# Side-chain changes in an antibody Fv modelled against Acinetobacter baumannii H-NS

Target, an H-NS histone family protein from Acinetobacter baumannii: MSLDAAKEQVQELSINDLLDLQLFIDEVIQVKKDEAINDAIKPLQELADKLHISLDEILGKNKPKRSGGRTPKSELKVTHRSKTNPELVWSGRGNRPKWLRDELEKGANLDDFKV

Starting Fv, heavy and light variable domains: VH: QVQLTESGPGLVAPSQSLSITCTVSGFSLTVSLIHWVRQPPGKGLEWLVVIAGPDYASYNSALKSRLSISKDNSKSQVFLKMNSLQTDDTAMYYCARGYGFAYWGQGTTLTVSS VL: DIELTQSPATLSVTPGDSVSLSCRASQSVGNKLHWYQQKSHESPRLLIKYASTLESGIPSRFSGSGSGTDFTLSINSVETEDFGMYFCQQRNKMPYTFGGGTKLEIK

Predicted structure:
């Protein structure tokens, strides 16, 4: 449907229907923006996965200097840890890391890795 | 007139998959957006996903790898699937109509337990 | 993700008191901040949309104010039916996020 055809059709709507259409359009726009952003990020996420680094590292996002280059153990809440490599951890927040996703795909339970 | 009703399995073992259904009446899915929101017991609300058209949805990025959403307009049903369930997925699961969030289902409880 | 911080966590009042509940966003959400009431064992109920617009069928003792990062839900003369949980939600940027809630309870 062309924009001109849409403009002709909407002029036939009641005031209440026009206000409802406004709200619907606003939300559709948000979904379309999110899809466009995700499509733009997808190849960078694939590269980060291949390199075993975070997307933040690819985008050049550095933490403020107050963190000092290593995440101090006392600041990081670790709720889950790999049984085969103790450096592989997860805070329980955000996306599950690849080491954990791989274990769950093999049939392990999330509770198996709780600290 | 507008109603949303969730239905699901209730109890599921860890590592299994969830499939829950939102059945709607009083409006058409072809011109509506449906959201899923969950609430762990005694805790706050977490937005999961919205479906607008058959081919476009937006997912909470924290859960995107485990979620999928689809709908059947002729049956007035929206389907939420979640893989690799763990105990922290235990929650009440709601569907809600978008562009206002004035209409919510009553929710369906999912318990993930051995 | 946009974090919403609600305060206080609990507010104990007597019916007839007037109260204000706070919601603060980690970044601007413009006016796309909405308020819900949730009573025990019920679905959320929309009260206020777009920071200050009263939803149809909601009593006029409820009002909302604020924009950007700092928002307030006000209840003039709390009634016994008003006790329960109150959540704010932002819909400016996906993922949509909710605050942790304020419990309004009888003193």
């Amino acid at each position: 449907m062309s924009l001109d055809a849409a403009k002709e059709q909407v002029q036939e709507l009641s005031i209440n229907d026009l206000l409802d259409l406004q709200l619907f359009i606003d939300e559709v726009i948000q979904v379309k923006k999110d899809e466009a952003i995700n499509d733009a990020i997808k190849p960078l996420q694939e590269l980060a996965d291949k390199l075993h680094i975070s997307l933040d590292e690819i985008l050049g996002k550095n933490k403020p200097k107050r963190s000092g280059g290593r995440t101090p153990k006392s600041e990081l809440k670790v709720t889950h840890r790999s049984k085969t490599n103790p450096e592989l951890v997860w805070s329980g927040r955000g996306n599950r890391p690849k080491w954990l996703r791989d274990e769950l795909e093999k049939g392990a339970n999330l509770d198996d890795f709780k600290v | 007139q507008v109603q949303l009703t969730e239905s699901g399995p209730g109890l599921v073992a860890p590592s299994q998959s969830l499939s829950i259904t939102c059945t709607v009446s009083g409006f058409s899915l072809t011109v509506s957006l449906i959201h899923w929101v969950r609430q762990p017991p005694g805790k706050g609300l977490e937005w999961l996903v919205v479906i607008a058209g058959p081919d476009y949805a937006s997912y909470n990025s924290a859960l995107k790898s485990r979620l999928s959403i689809s709908k059947d307009n002729s049956k007035s049903q929206v389907f939420l699937k979640m893989n690799s369930l763990q105990t922290d997925d235990t929650a009440m699961y709601y569907c809600a109509r978008g562009y206002g969030f004035a209409y919510w289902g009553q929710g369906t409880t999912l318990t993930v337990s051995s | 993700d946009i974090e919403l911080t609600q305060s206080p966590a609990t507010l104990s009042v007597t019916p007839g008191d007037s109260v204000s509940l706070s919601c603060r966003a980690s970044q601007s959400v413009g006016n796309k901040l909405h308020w819900y009431q949730q009573k025990s064992h019920e679905s959320p109920r929309l009260l206020i949309k777009y920071a200050s617009t009263l939803e149809s069928g909601i009593p006029s003792r409820f009002s909302g104010s604020g924009s950007g990062t700092d928002f307030t839900l006000s209840i003039n003369s709390v009634e016994t039916e008003d006790f329960g949980m109150y959540f704010c939600q932002q819909r400016n940027k996906m993922p949509y996020t909710f605050g942790g809630g304020t419990k309004l309870e009888i003193k």

The site has two parts. The CDR loops lie along an acidic helix, where target residues E27, D34 and E35 are interspersed with the nonpolar L23, F24 and V31 and the polar Q30. The heavy-chain framework meets a second patch around R96, L104, L110 and D111.

Binder residues carry the prefix H: or L: for the heavy or light chain, and target residues have none. Numbering is sequential along each chain and follows no antibody scheme. Each candidate is built from, and compared with, the best design so far, called the reference. All structures and binding effects are computed estimates, which only experiment could confirm.

## CDR-H2, CDR-H3 and their neighbours

Should H:A57→T, H:S58→Y and L:K93→S be adopted, the target is predicted to be held more weakly. In the reference, the H:A57 backbone hydrogen-bonds to E35, H:S58 sits against D34 and hydrogen-bonds to it, and L:K93 only grazes Q30. The candidate has no reliable pose. A tyrosine may be too large for the serine's place beside D34, but this comparison cannot separate the changes.

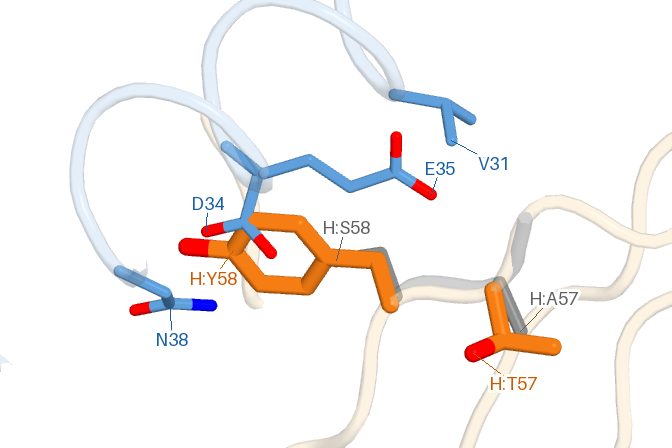
H:S58→Y and H:A57→T laid onto the earlier design's pose near V31, D34, E35 and N38, with old side chains in gray, new ones in orange and target residues in blue. Here and below, any dashes link polar atoms that lie close in one sampled model; the description keeps to bonds found in a majority of the models.

Against the reference, H:A57→T alone likely ties on binding. The backbone bond to E35 gives way to glancing contact with V31 and E35, while H:Y56 gains a hydrogen bond to K32, perhaps in compensation. The previous loss therefore seems to involve at least one of the other two changes. The starting design remains the reference.

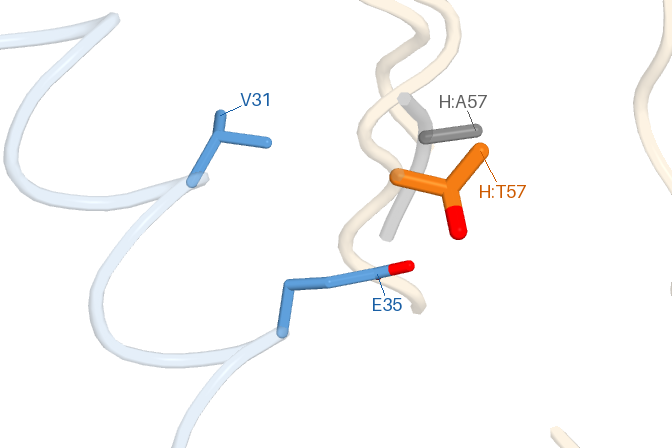
H:A57→T beside target V31 and E35.

After H:H35→Y, H:S58→E and H:Y99→F, the binder is expected to show a large loss in affinity. The reference holds E27 through H:H35 and the backbone of H:Y99, whose ring rests on L23 and F24. The candidate cannot be placed with confidence. Plausible causes are the removal of the histidine's bond to E27 and the repulsion of a glutamate set beside D34.

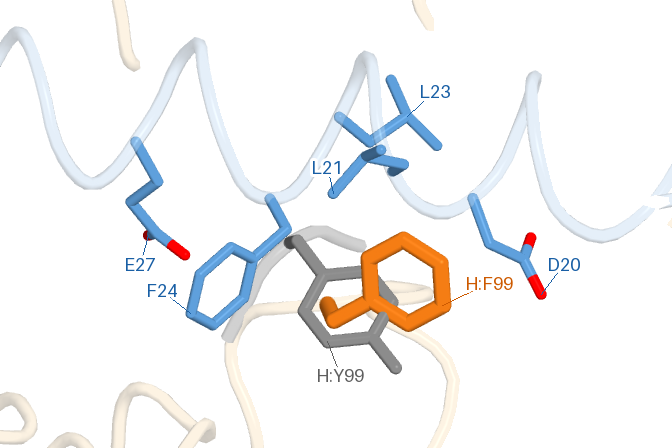
H:Y99→F laid onto the earlier design's pose, with D20, L21, L23, F24 and E27.

As for H:Y56→D with H:Y99→F, the binder ends up binding worse in the model, and its pose is uncertain. H:Y56 lies against E35 in the reference, so an aspartate there would replace a broad contact surface with a like charge. Phenylalanine at H:99 removes only a hydroxyl, although its own effect is not isolated.

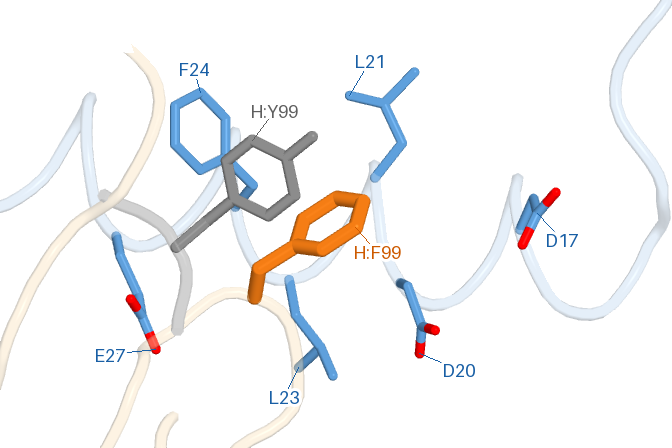
H:Y99→F with target D17, D20, L21, L23, F24 and E27.

## The light-chain face

For L:M94→Y, the predicted outcome is a gain of affinity. The methionine in CDR-L3 lies across Q30, V31 and D34. Tyrosine keeps the contact with V31 and D34 and adds a hydrogen bond to E27, suggesting that a ring tipped with a donor suits this mixed nonpolar and acidic surface. L:Y96 also gains a bond to E27, and H:Y56 settles against V31. H:S58 loses its close fit to D34, and H:S61 its backbone bond to N95. This candidate becomes the reference.

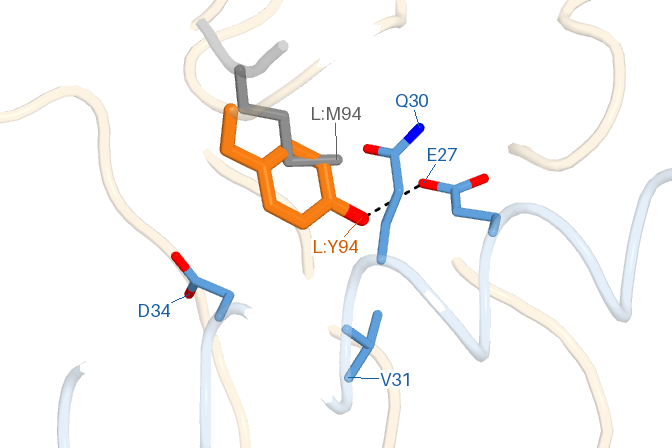
L:M94→Y among E27, Q30, V31 and D34.

Should L:Y50→N be adopted, the target is expected to be held about equally tightly. This CDR-L2 tyrosine covers L23 and hydrogen-bonds to D26, whereas asparagine only brushes L23. L:Y94 and L:Y96 also lose their bonds to E27, while H:S58 returns against D34. The contacts do not explain why these losses cost so little. The reference keeps L:Y50.

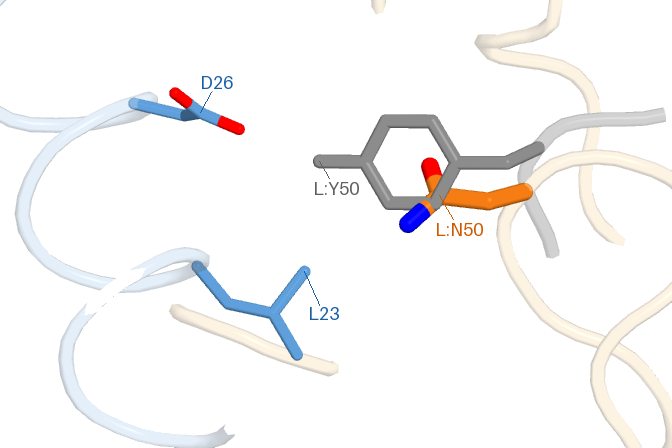
L:Y50→N next to L23 and D26.

Against the reference, L:R91→K with L:Y96→R likely loses on binding. The lysine retains the backbone bond to Q30 and forms a new salt bridge with E27. The arginine still hydrogen-bonds to Q30, but lacks the tyrosine's snug fit there and its bond to E27. H:H35 and the H:Y99 backbone both release E27, and H:Y56 leaves V31. Adding a salt bridge apparently does not repay the disruption of the existing network around this glutamate.

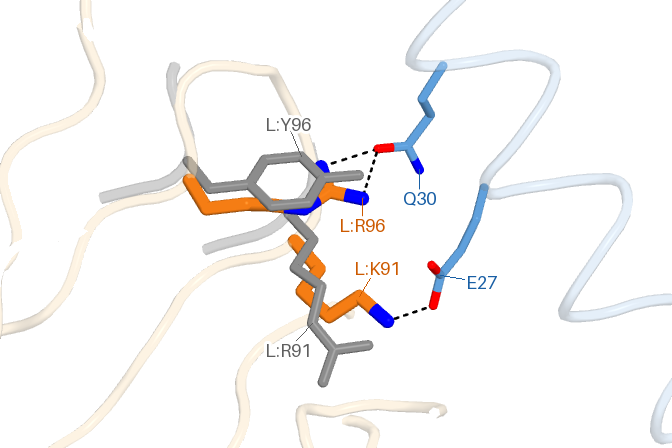
L:Y96→R and L:R91→K facing E27 and Q30.

## Around E27 and the edges of the helix site

After H:H35→K and L:K32→S, the binder is predicted to show a large loss in affinity, with no dependable pose. L:K32 has only marginal contact with Q30, while H:H35 hydrogen-bonds directly to E27. Lysine matches the glutamate in charge but may lack the compact histidine's geometry. Both replacements of H:H35 accompany large losses, though neither is made alone.

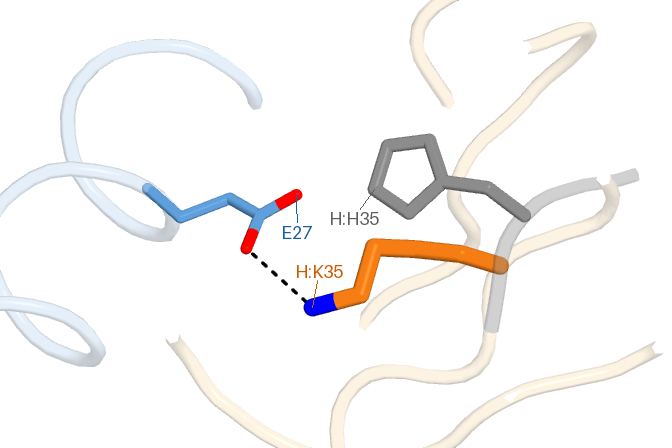
H:H35→K beside E27.

As for H:V31→D, H:Y56→N and L:Y96→K, the binder ends up binding far worse by prediction. In this reference, H:Y56 spreads over V31, D34 and E35 and hydrogen-bonds to D34, N38 and the E35 backbone. L:Y96 bonds to E27 and Q30, and H:V31 skims F24. The changes remove two well-engaged rings and bring another acid toward an acidic helix. No trustworthy pose is available to show which matters most.

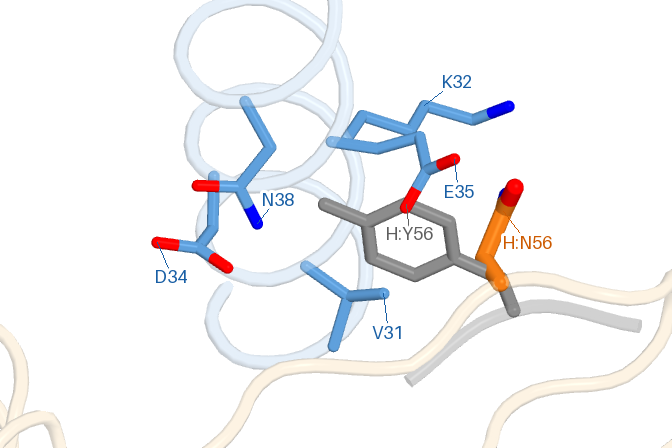
H:Y56→N with target V31, K32, D34, E35 and N38.

For H:V31→D with H:Y56→N, the predicted outcome is a large loss of affinity, again with an unresolved pose. L:Y96 is intact here, so its replacement is not needed for a loss of this size. Asparagine can hydrogen-bond, but probably offers too little nonpolar surface to cover target V31 as the tyrosine does.

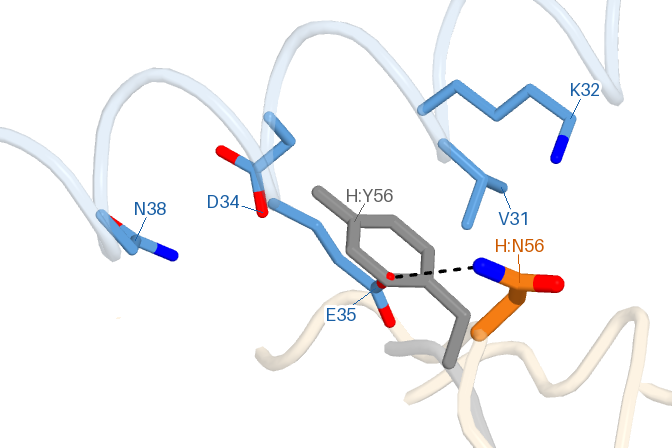
H:Y56→N near target V31, K32, D34, E35 and N38.

Should H:V31→D be adopted alone, the target is predicted to be held more weakly. Aspartate, like valine, makes only faint contact with F24, and L:Y96 loses its bond to E27. A negative charge may be unwelcome beside a phenyl ring on an acidic helix. The loss is smaller than that of the preceding pair, which suggests that H:Y56→N adds a cost of its own.

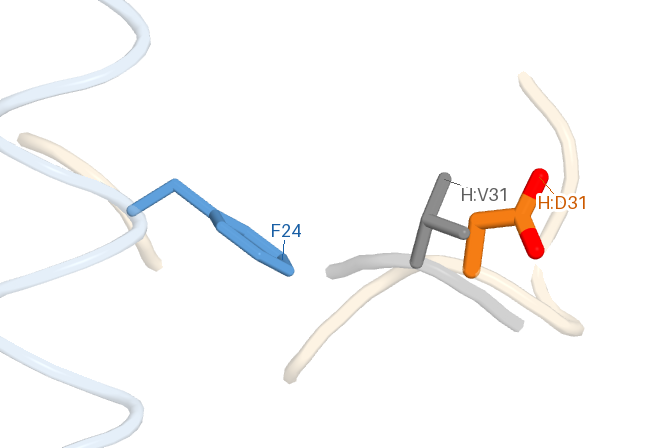
H:V31→D beside F24.

Against the reference, the set of H:G98→A, L:Y94→H and L:Y96→F likely loses on binding. Both tyrosines hydrogen-bond to E27 in the reference, and H:G98 lies just within reach of it. Phenylalanine has no donor, histidine is shorter than tyrosine, and alanine takes more room than glycine. Any of these could disturb the network, but the pose is too uncertain to say. The reference is still the starting design with L:M94→Y.

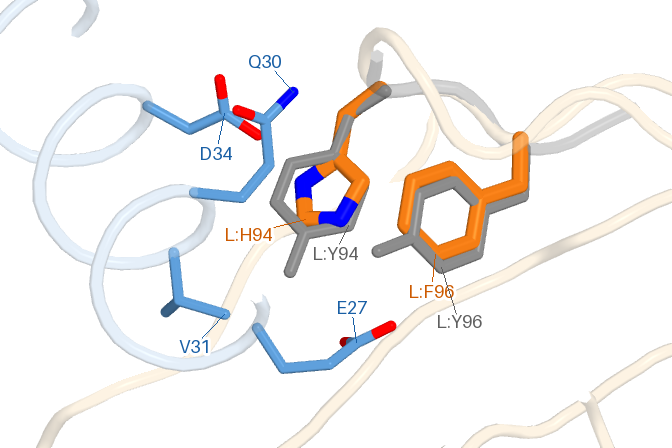
L:Y94→H and L:Y96→F with E27, Q30, V31 and D34.

## CDR-H3 and the surrounding loops

After H:Y56→I, H:Y99→G and L:R91→Q, the binder is expected to show a gain in affinity. Isoleucine gives up the tyrosine's hydrogen bonds but stays against V31 and E35, suggesting that nonpolar bulk is what H:56 mainly needs. Glycine at H:99 gives up the ring contact with L23 and F24 yet keeps the backbone bond to E27. L:Q91 retains the backbone bond to Q30 and adds a hydrogen bond to E27.

Elsewhere, the H:G100 backbone takes up E27 while L:Y94 and L:Y96 release it. L:K49 forms a salt bridge with D20, and H:S58 closes on D34. A less bulky CDR-H3 may let the helix sit closer, but no single change can be credited. All three are carried into the new reference.

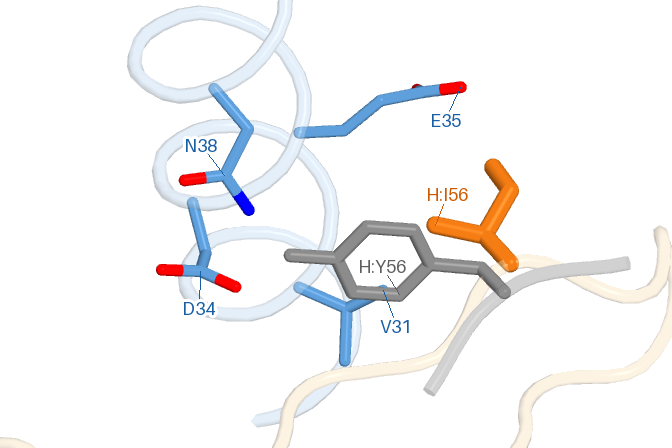
H:Y56→I with target V31, D34, E35 and N38.

As for H:S58→N with L:Y94→F, the binder ends up with much weaker predicted binding. Asparagine preserves the serine's contacts with D34. The ring at L:94 stays on Q30 but trades D34 for V31, and L:Y96 comes against E27. The clearest losses lie elsewhere, as H:G100 and L:Q91 both cease to hydrogen-bond to E27. Small local changes may thus shift the helix away from its donors, although which change does so is unknown.

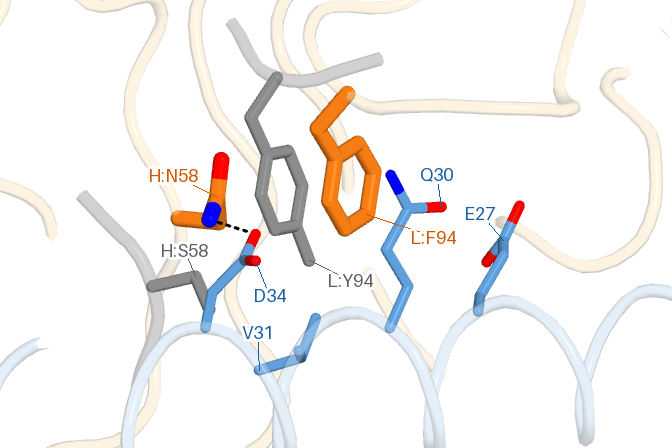
L:Y94→F and H:S58→N with E27, Q30, V31 and D34.

For H:V50→E, L:K32→G and L:N92→S, the predicted outcome is a large loss of affinity. The original residues make only slight contact with V31, D26 and Q30, respectively, and the candidate has no credible pose. Those contacts explain little. One possibility is that adding a glutamate and removing a lysine makes the binder less complementary to the acidic helix.

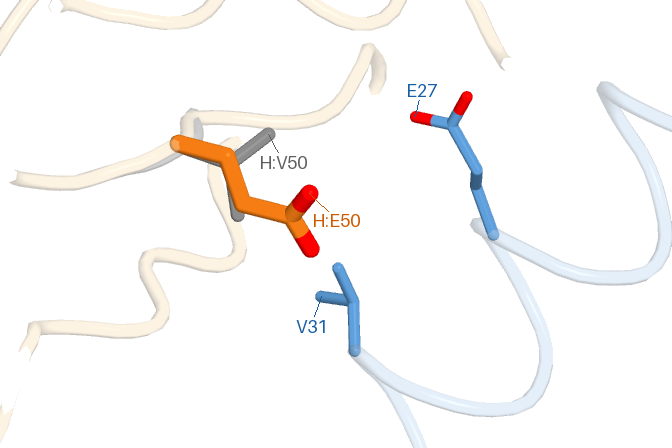
H:V50→E laid onto the earlier design's pose, with target E27 and V31.

Should H:G100→V be adopted, the target is predicted to be held far more weakly. The glycine's backbone bond to E27 disappears, and valine offers only a light touch on L23. L:K49 loses both its salt bridge with D20 and its contact with L23, and H:I56 leaves E35. A new framework contact between H:P14 and N109 does not compensate. A branched side chain probably prevents the close approach, or the loop conformation, that glycine allows.

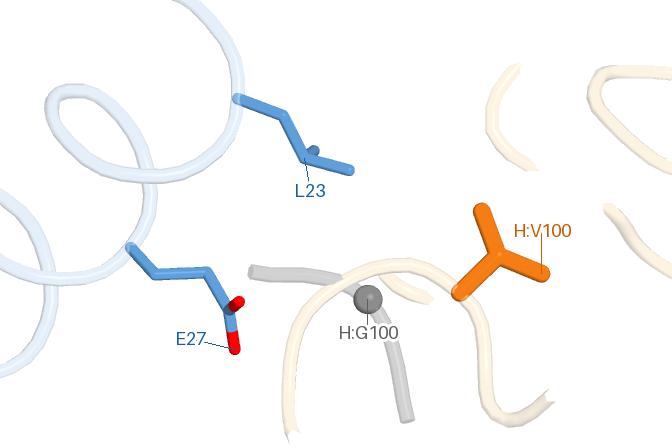
H:G100→V near L23 and E27.

Against the reference, H:P54→D with H:F101→G likely wins on binding. Neither residue at H:54 has a persistent target contact. H:F101 only grazes E27, whereas the glycine hydrogen-bonds to D20 through its backbone. H:G100 switches from E27 to a main-chain bond with D20, H:L33 reaches V28, and L:K49 meets L19. The contacts point to CDR-H3, now glycine from H:98 to H:101, but an indirect effect of H:P54→D cannot be excluded. Both changes enter the reference.

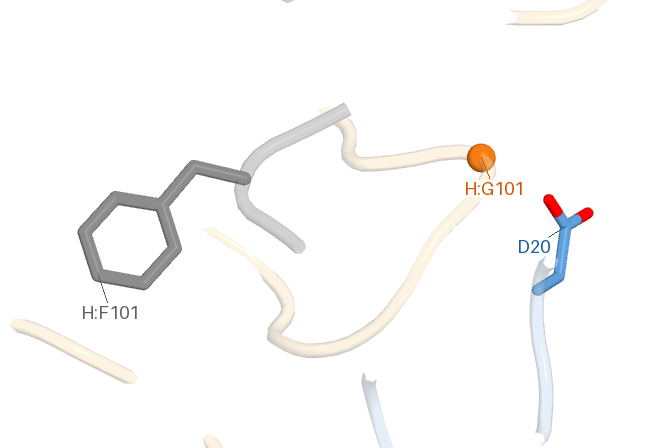
H:F101→G beside D20, with the old binder laid onto the new pose.

After H:V31→L, the binder is expected to show parity in affinity with the reference. Leucine reaches F24 no better than valine, and the H:A62 backbone loses a distant bond to N95. Together with the aspartate result, this suggests an edge position that tolerates extra nonpolar bulk better than negative charge. The reference keeps H:V31.

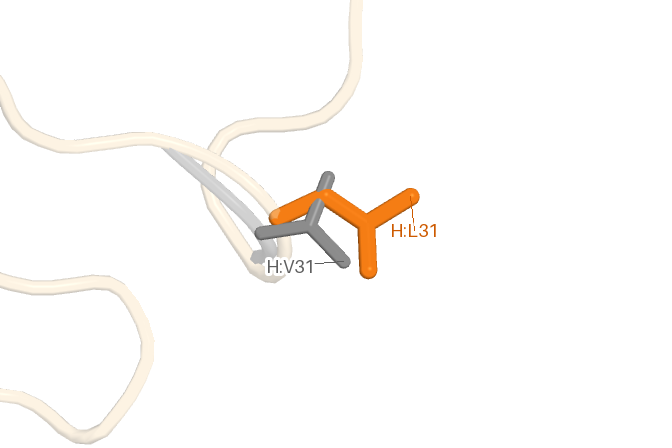
H:V31→L, with no target residue close enough to be drawn.

## The assembled interface

The best design carries H:P54→D, H:Y56→I, H:Y99→G, H:F101→G, L:R91→Q and L:M94→Y. It is predicted to bind far better than the starting Fv, with moderate confidence in the modelled interface.

Its sequence is: VH: QVQLTESGPGLVAPSQSLSITCTVSGFSLTVSLIHWVRQPPGKGLEWLVVIAGDDIASYNSALKSRLSISKDNSKSQVFLKMNSLQTDDTAMYYCARGGGGAYWGQGTTLTVSS VL: DIELTQSPATLSVTPGDSVSLSCRASQSVGNKLHWYQQKSHESPRLLIKYASTLESGIPSRFSGSGSGTDFTLSINSVETEDFGMYFCQQQNKYPYTFGGGTKLEIK

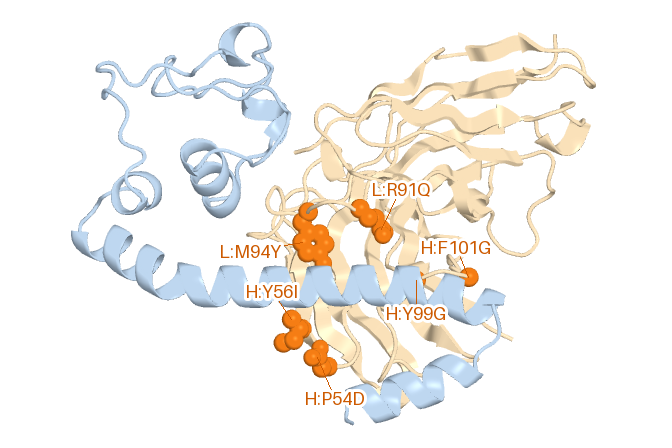
The whole final complex, with the target in pale blue, the binder in pale orange and side chains that differ from the start as orange spheres.

The predictions favor well-placed hydrogen-bond donors around E27, supplied here by H:H35, L:Q91 and the H:G99 backbone. They also favor a glycine-rich CDR-H3 whose main chain can reach D20, with L:K49 providing a salt bridge to the same aspartate.

Nonpolar and aromatic side chains cover the rest of the helix. H:L33 lies on F24 and V28, H:I56 on V31 and E35, and L:Y96 on Q30. Tyrosine is favored over methionine at L:94, beside Q30 and D34, and the small H:S58 hydrogen-bonds to D34. L:Y50 covers L23 but appears replaceable. At the second patch, H:D88 and H:D89 pair with R96, H:Q86 rests on L104 and L110, and H:T87 bonds to D111. No candidate alters these framework residues, so their importance is untested.

The clearest changes to avoid are valine at H:100 and aspartate at H:31, each predicted to weaken binding on its own. Evidence from combined changes also argues against short polar residues at H:56, acids facing the helix at H:50 or H:58, and the replacement of H:H35 or L:Y96. Around E27, the predictions favor precise hydrogen-bond geometry over added positive charge.